The target was a DUF4440 domain-containing protein from Gammaproteobacteria.

Target sequence: MEIFKELKELEESLWIETTRFDHTYMNNILDPDFFEFGRSGKIYSRSEVLSHEYQEILAKIPLENFKVHNISHSVKQVTYISEVGKEKLRANRNSIWILKRNKWLLKFHQGTPCF

Starting minibinder sequence: SARRRAARLQDQSRYLFVDMFERLDRLENRFKKNPRLLGEAERIYGQVRALYAELKAAVENGQTGLYAGILEQARGHLAAIQRVEAN

Modelled complex:
């Protein structure tokens, strides 16, 4: 499915060091009002996400149990399980993507730890 | 109730360990060219990993009476992490 593949590739780009730490790339896909609830419970602003220093993510790709939920023509929710870092820590993940001017922008991201 | 308290402690522990592992990953990256501070971060990492294994075992075995002690030890490790962060 075209939208499924597009959103999956966009979401996976958040977990790949070469795209995640490319400031121009990230600045182009984050909605102006983007924010996230990190899996530790910390809230991160758009500017904080953009200013993170390079660091290995060590995320499992492809993203496990990736699903696209149709909210409307212009709003999609994606859900999956992330597995990241040396400890292979798992979290349930939720992202809201919104379509603006024929382009998908990340509006919101949330992770909650799971065992 | 006791069940609700145990669930709350388990959740608190889960978030605290995630926070500690994220901090430790950042410290190892920050100090990758400083053998003394990298070694300090790695030592704490080992301690946190061992305690996390204790939590996982306690959860698997239903040993809810261990959660408060594990959480208290984890807070001690967070304090040690914060001391390294201050360098």
């Amino acid at each position: 499915m075209e939208i499924f593949k597009e959103l999956k590739e966009l979401e996976e780009s958040l977990w790949i060091e070469t795209t995640r730490f490319d400031h121009t790339y990230m600045n182009n896909i984050l909605d102006p009002d983007f924010f996230e609830f990190g899996r530790s419970g910390k809230i991160y602003s758009r500017s904080e996400v953009l200013s993170h220093e390079y660091q290995e993510i060590l995320a499992k790709i492809p993203l496990e149990n990736f699903k696209v939920h149709n909210i409307s023509h212009s709003v999609k929710q994606v859900t999956y399980i992330s597995e990241v870092g040396k400890e292979k820590l798992r979290a349930n993940r939720n992202s809201i993507w919104i379509l603006k001017r024929n382009k998908w922008l990340l509006k919101f991201h949330q992770g909650t730890p799971c065992f | 109730s006791a069940r609700r308290r145990a669930a709350r402690l388990q959740d608190q522990s889960r978030y605290l360990f995630v926070d500690m592992f994220e901090r430790l990953d950042r410290l190892e990256n920050r100090f990758k060219k400083n053998p003394r501070l990298l070694g300090e971060a790695e030592r704490i990492y080992g301690q946190v990993r061992a305690l996390y294994a204790e939590l996982k075992a306690a959860v698997e075995n239903g040993q809810t009476g261990l959660y408060a002690g594990i959480l208290e030890q984890a807070r001690g490790h967070l304090a040690a992490i914060q001391r390294v962060e201050a360098n």

Nothing was assayed: the structures and all effects on binding were predicted by a model.

## Candidate 1: G39→A

The starting design served as the first template, the best design so far, on which each candidate was built and against which it was judged. G39→A added a methyl group to a glycine in binder helix 2 that had no lasting contact with the target. Binding was expected to stay about the same, and the template was kept. The alanine did not engage the target either, which probably explains the lack of effect.

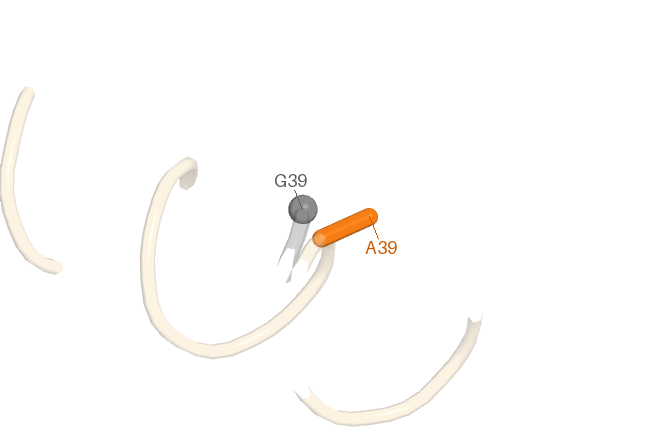
G39→A, with the old side chain in gray and the new one in orange; target residues are blue in close-ups, but none was near enough to draw here. These views use one predicted model apiece and draw its polar contacts as dashes; the text counts only contacts that most of the models share.

## Candidate 2: R26→S

R26→S shortened an arginine in binder helix 1 that only grazed target Q55. The candidate was expected to be neither a stronger nor a weaker binder, and it was not adopted. Serine brushed Q55 just as lightly, suggesting that the arginine's length and positive charge had contributed little.

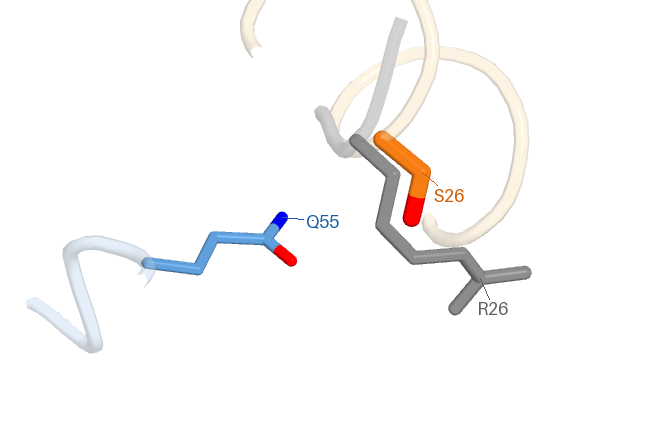
R26→S on the binder, beside target Q55.

## Candidate 3: G76→R

In binder helix 3, G76→R put a long, charged side chain in place of a glycine that made no consistent contact with the target. Predicted binding was essentially unchanged, so the template stood. Despite its reach, the arginine found no regular partner, and the position appeared to lie outside the interface.

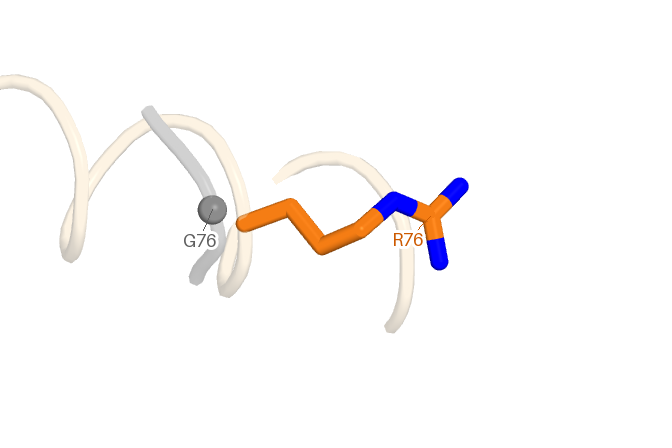
G76→R on the binder, with no target residue near enough to show.

## Candidate 4: Y45→S

Y45→S removed an aromatic ring from binder helix 2, where it had rested against the target loop residues K86 and E87. The result was expected to be a weaker binder, and the tyrosine stayed. The candidate could not be placed reliably on the target, so its contacts were uncertain. Serine retains a hydroxyl group but was probably too short to reach the loop.

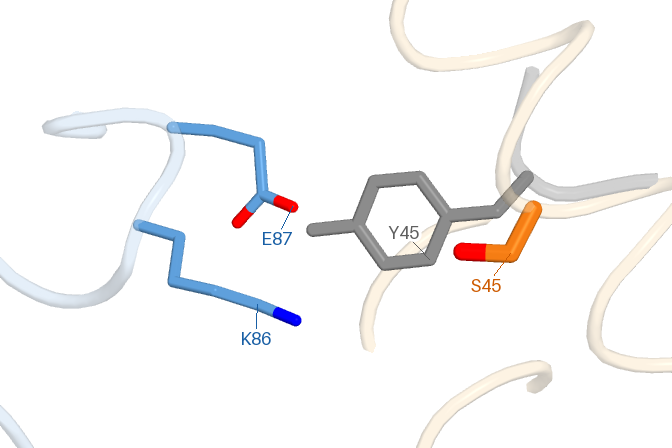
Y45→S on the binder, with target K86 and E87.

## Candidate 5: Y15→F and Y45→R

Two binder tyrosines changed together. Y15→F removed the hydroxyl from a helix 1 ring that lay against target P113, a strand residue, while Y45→R replaced the ring beside target K86 and E87. This candidate was expected to be a stronger binder, and it became the template with both substitutions.

F15 kept the contact with P113 and also lay against target R39 and S40. R45 formed a salt bridge with E87, although it sat near the like charge of K86. Elsewhere, binder V59 met target F115, and binder R49 lost its packing against E87 but kept its salt bridge. A less polar ring may have settled better at position 15, and the new charge pair may have helped, but neither substitution was tested alone.

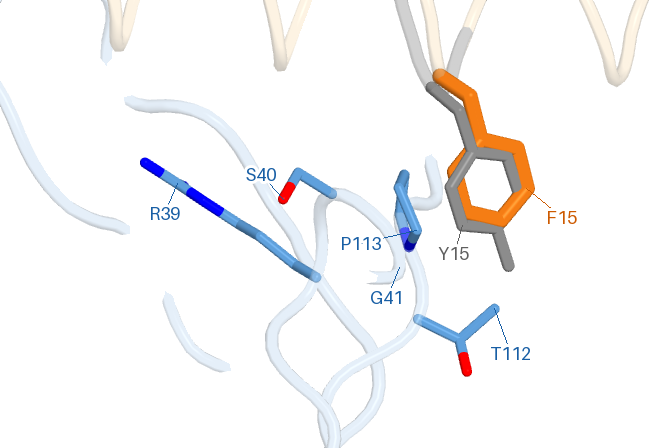
Y15→F on the binder, among target R39, S40, G41, T112 and P113.

## Candidate 6: F21→K and R49→H

F21→K put a charge in place of a binder helix 1 ring that covered target E87 and L89, and R49→H replaced a helix 2 arginine that formed a salt bridge with E87. A much weaker binder was expected, and both substitutions were dropped. No dependable bound arrangement emerged. Lysine is a poor match for a leucine surface, and histidine is shorter than arginine and mostly uncharged, so either change or both could have been responsible.

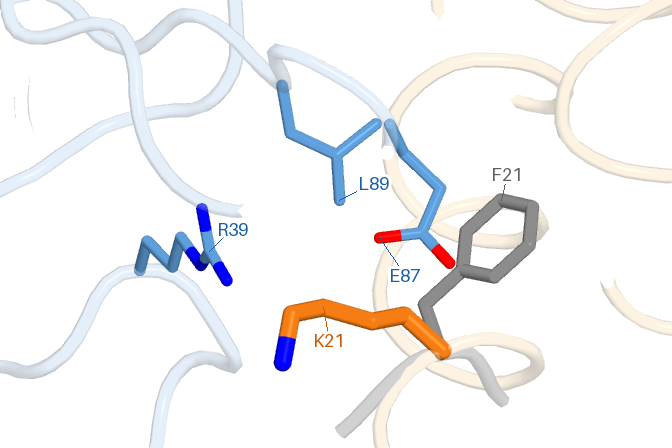
F21→K on the binder, with target R39, E87 and L89.

## Candidate 7: R26→S

R26→S was tried again, now on the template carrying F15 and R45, where binder R26 still only skimmed target Q55. The candidate was expected to bind about as well as the template, which remained in place. This time the serine had no persistent target contact, so the light touch on Q55 seemed dispensable.

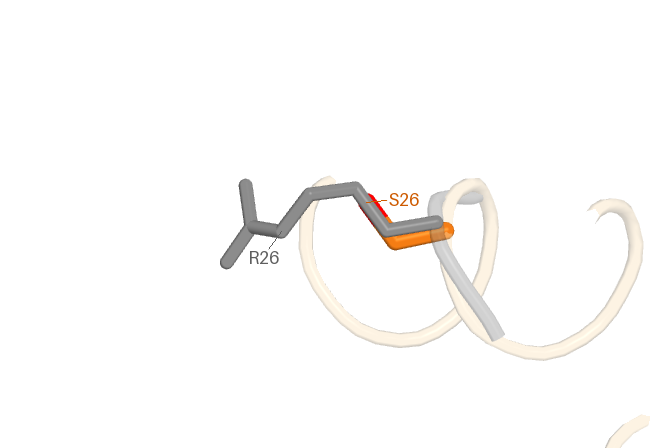
R26→S on the binder, with no target residue within drawing distance.

## Candidate 8: F21→M

F21→M exchanged the binder ring on target E87 and L89 for a flexible side chain that was still hydrophobic. It was expected to give a much weaker binder and was not carried forward.

Methionine touched the same two residues. Binder E28 lost its salt bridge with target K86, binder R45 was no longer close to that lysine, and binder N29 gained a hydrogen bond to target E53. Hydrophobic character alone was apparently not enough at position 21. The broad, rigid ring may have fitted this surface better and helped hold the neighboring contacts in place.

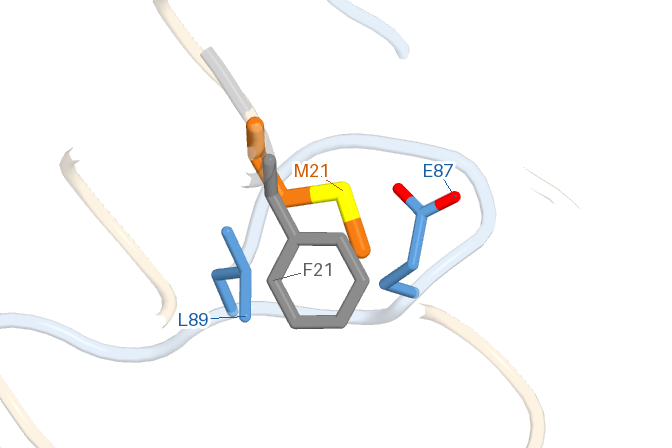
F21→M on the binder, against target E87 and L89.

## Candidate 9: R45→D

R45→D reversed the charge of the binder residue that paired with target E87 and lay near target K86. The candidate was expected to be a far weaker binder, so arginine was retained. Its position on the target could not be modelled with confidence. Although an acid might in principle pair with K86, the short aspartate probably gave up the salt bridge and introduced repulsion from E87.

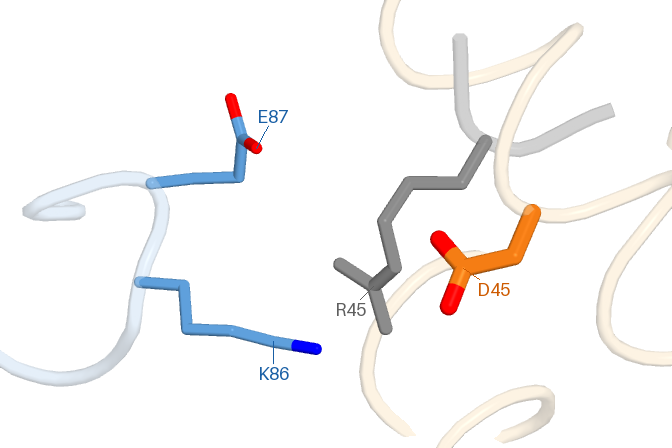
R45→D on the binder, near target K86 and E87.

## Candidate 10: L55→F

In binder helix 2, L55→F enlarged a leucine that leaned on F115, the last residue of the target sequence. A stronger binder was expected, and F55 became part of the template. The new side chain had the same partner, so the gain probably came from a better fit. An aromatic ring offers F115 more nonpolar surface than leucine does, along with possible ring-to-ring interactions.

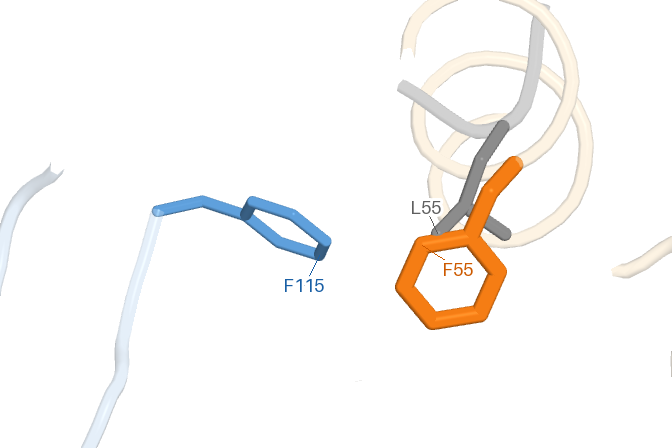
L55→F on the binder, next to target F115.

## Candidate 11: D25→T

D25→T placed a neutral, branched residue in binder helix 1, where the aspartate had made a backbone hydrogen bond with target Q55. This candidate was expected to be a weaker binder and was set aside. Threonine made only glancing contact with target Q55 and E56, and binder Y52 came away from target F115. Losing the hydrogen bond was a plausible cause, perhaps compounded by the poor fit of beta-branched residues in helices.

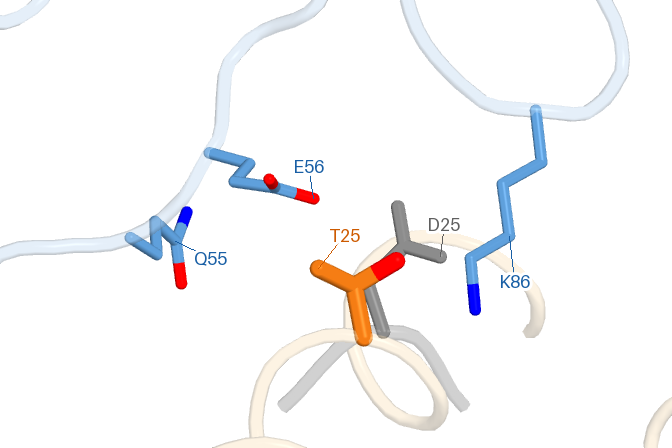
D25→T on the binder, with target Q55, E56 and K86.

## Candidate 12: D25→Q

At the same binder position, D25→Q replaced the aspartate bonded to target Q55 with a longer, neutral amide. The expectation was a weaker binder, and D25 stayed. Glutamine hydrogen-bonded to the backbone of target E56 instead, while binder V18 lost contact with target S40. Taken with the threonine result, this suggested that aspartate's geometry or charge suited the site in a way that another polar group did not reproduce.

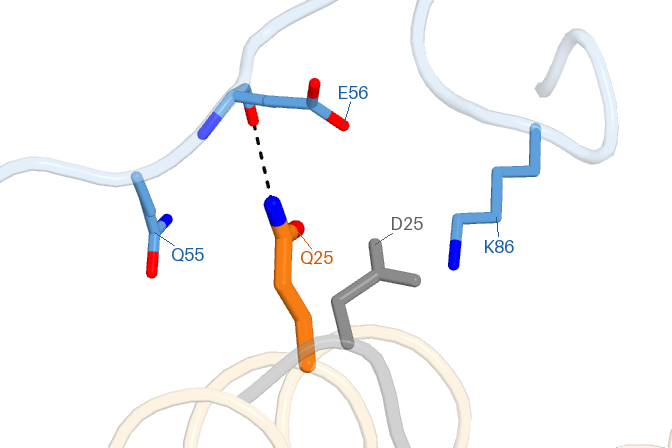
D25→Q on the binder, beside target Q55, E56 and K86.

## Candidate 13: G76→R

G76→R was repeated on the template that now included F55, with the helix 3 glycine still lacking a regular target partner. The candidate was expected to be a comparable binder and was not taken up. Arginine again formed no lasting contact, consistent with a position away from the binding surface.

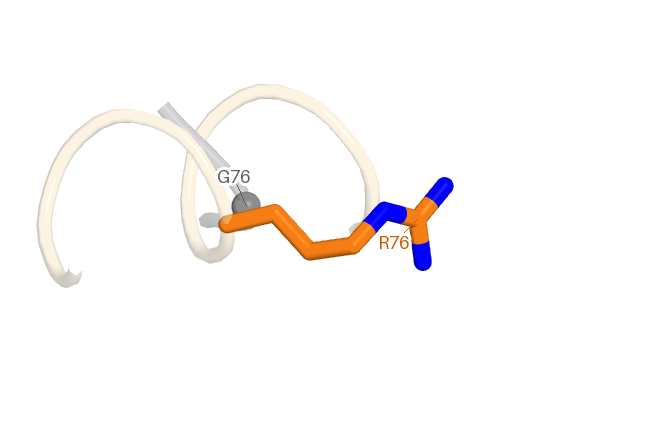
G76→R on the binder, with no target residue close enough to appear.

## Candidate 14: Y52→W

Y52→W enlarged a ring in binder helix 2 that touched target L89 and F115. Little change in binding was expected, and the template kept its tyrosine.

Tryptophan reached both of the same residues. However, binder K56 and V59 lost their contacts with F115, binder F15 left target R39, and binder D25 came near the like charge of target E87. Any benefit from the larger ring may have been cancelled by these changes.

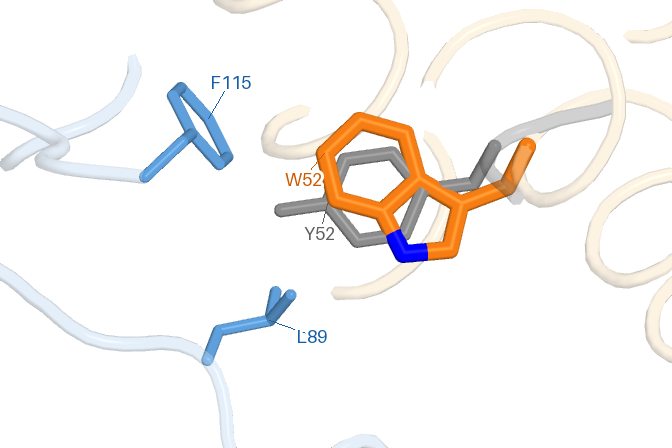
Y52→W on the binder, with target L89 and F115.

## Candidate 15: R45→W

R45→W put a bulky aromatic group in place of the binder arginine that formed a salt bridge with target E87 close to K86. The result was expected to be a much weaker binder, leaving the template as it was.

Tryptophan lay against K86 and hydrogen-bonded to E87. Binder D25 lost its bond with target Q55, and binder R26 approached the like charge of target K42. A neutral hydrogen bond apparently could not stand in for the charge pair, and the added bulk may have disturbed the seating of helix 1.

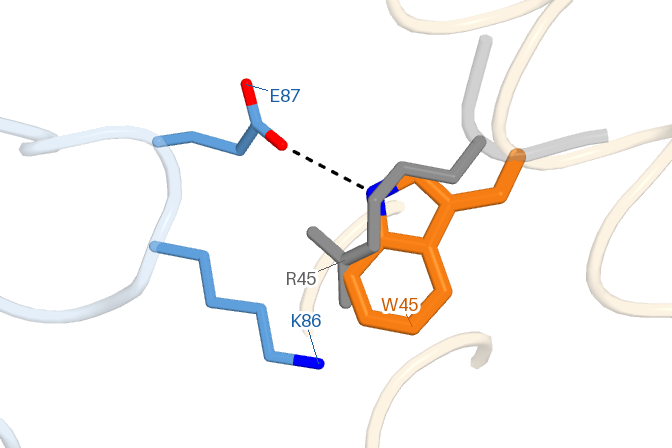
R45→W on the binder, beside target K86 and E87.

## Candidate 16: Y52→R

With Y52→R, a flexible, positively charged side chain replaced the binder ring on target L89 and F115. This candidate was expected to be about as strong a binder as the template, and it was not adopted.

Arginine scarcely reached L89. Binder K56 and V59 lost touch with F115, while binder F15 traded its contact with target R39 for one with F115, and binder R49 settled against target E87. The new contacts may have compensated for the missing ring.

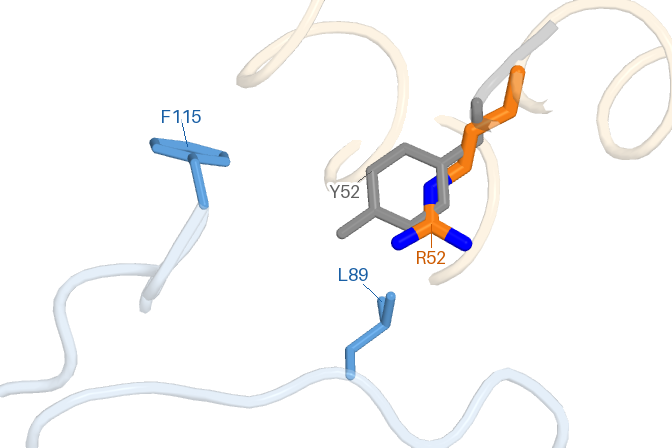
Y52→R on the binder, near target L89 and F115.

## Candidate 17: E22→D and R49→N

Two binder side chains were shortened. E22→D altered a helix 1 glutamate that lay along target R39 and formed a salt bridge with it, and R49→N replaced an arginine paired with target E87. Together they were expected to make a weaker binder, and neither was kept.

D22 preserved the salt bridge but not the packing. N49 touched E87 and hydrogen-bonded to it without offering a charge, and binder D25 came close to that same acidic residue. Reduced contact with R39 and poorer charge balance around E87 were both plausible causes, and their effects could not be separated.

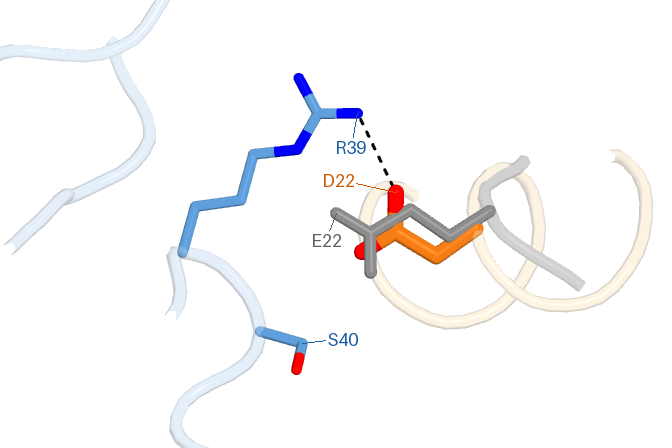
E22→D on the binder, with target R39 and S40.

## Candidate 18: F55→V

F55→V reduced the binder ring facing target F115 to a small, branched side chain. A weaker binder was expected, so phenylalanine remained.

Valine still touched F115, but the binder shifted on the target. Binder Q10 and F17 met F115, and binder R14 hydrogen-bonded to the backbone of target P113. Meanwhile, binder F15 left target R39 and S40, and binder V18 also left S40. With phenylalanine favored over both leucine and valine, a large nonpolar face appeared to suit position 55.

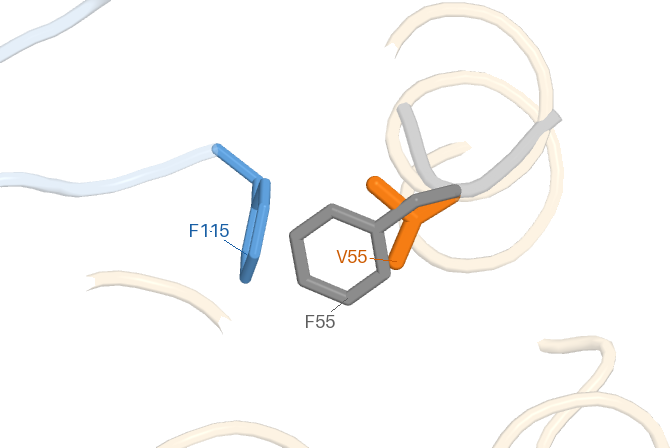
F55→V beside target F115, with the old binder laid onto the new pose.

## Candidate 19: Y52→F

Y52→F removed only the hydroxyl from the binder ring lying on target L89 and F115. The candidate was expected to be a stronger binder and became the template.

F52 kept both contacts. Binder R14 gained a hydrogen bond to the backbone of F115, binder V18 reached F115, and binder R49 packed against target E87, while binder K56 and V59 lost contact with F115. Since neither tryptophan nor arginine had improved on tyrosine, a compact, wholly nonpolar ring may have let the binder settle more comfortably on this hydrophobic patch.

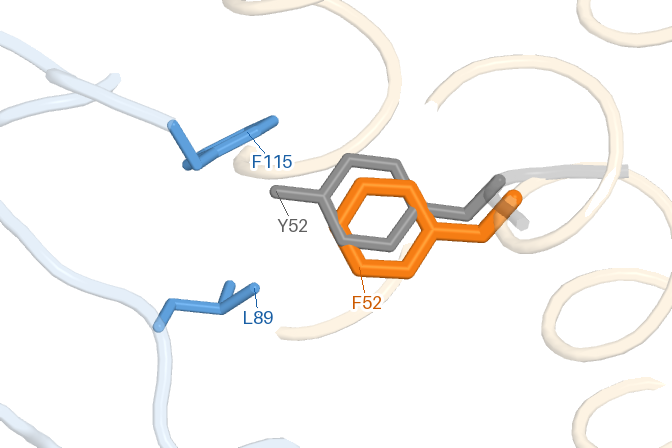
Y52→F on the binder, against target L89 and F115.

## The final design

Candidate 19 was the best design overall, carrying Y15→F, Y45→R, Y52→F and L55→F. It was expected to be a much stronger binder than the starting design, and its interface was predicted with confidence.

Final sequence: SARRRAARLQDQSRFLFVDMFERLDRLENRFKKNPRLLGEAERIRGQVRALFAEFKAAVENGQTGLYAGILEQARGHLAAIQRVEAN

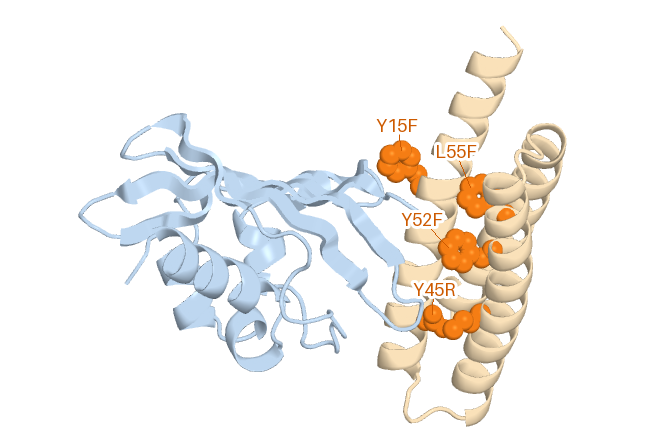
The whole final complex, with the target in pale blue, the binder in pale orange and the side chains that differ from the start as orange spheres.

## What the predictions favored for this target

The predictions favored phenylalanines on the target's nonpolar surfaces: binder F21 on target L89 and E87, F52 on L89 and F115, and F55 on F115. Binder F15 and V18 covered target R39, S40 and P113, although the benefit of F15 was never separated from that of R45.

Around these rings, the favored design matched the target's loop charges, with binder R45 and R49 on target E87, binder E22 on target R39, and binder E28 on target K86. Aspartate was preferred at binder position 25, beside target Q55, and binder R14 bonded to the backbone of target F115. Positions 14, 18 and 28 were never varied, so their roles rested on modelled contacts alone.

The substitutions at binder positions 26, 39 and 76 made little predicted difference. Those to avoid were methionine at 21, threonine or glutamine at 25, serine, aspartate or tryptophan at 45, and valine at 55, along with the pairs F21→K with R49→H and E22→D with R49→N.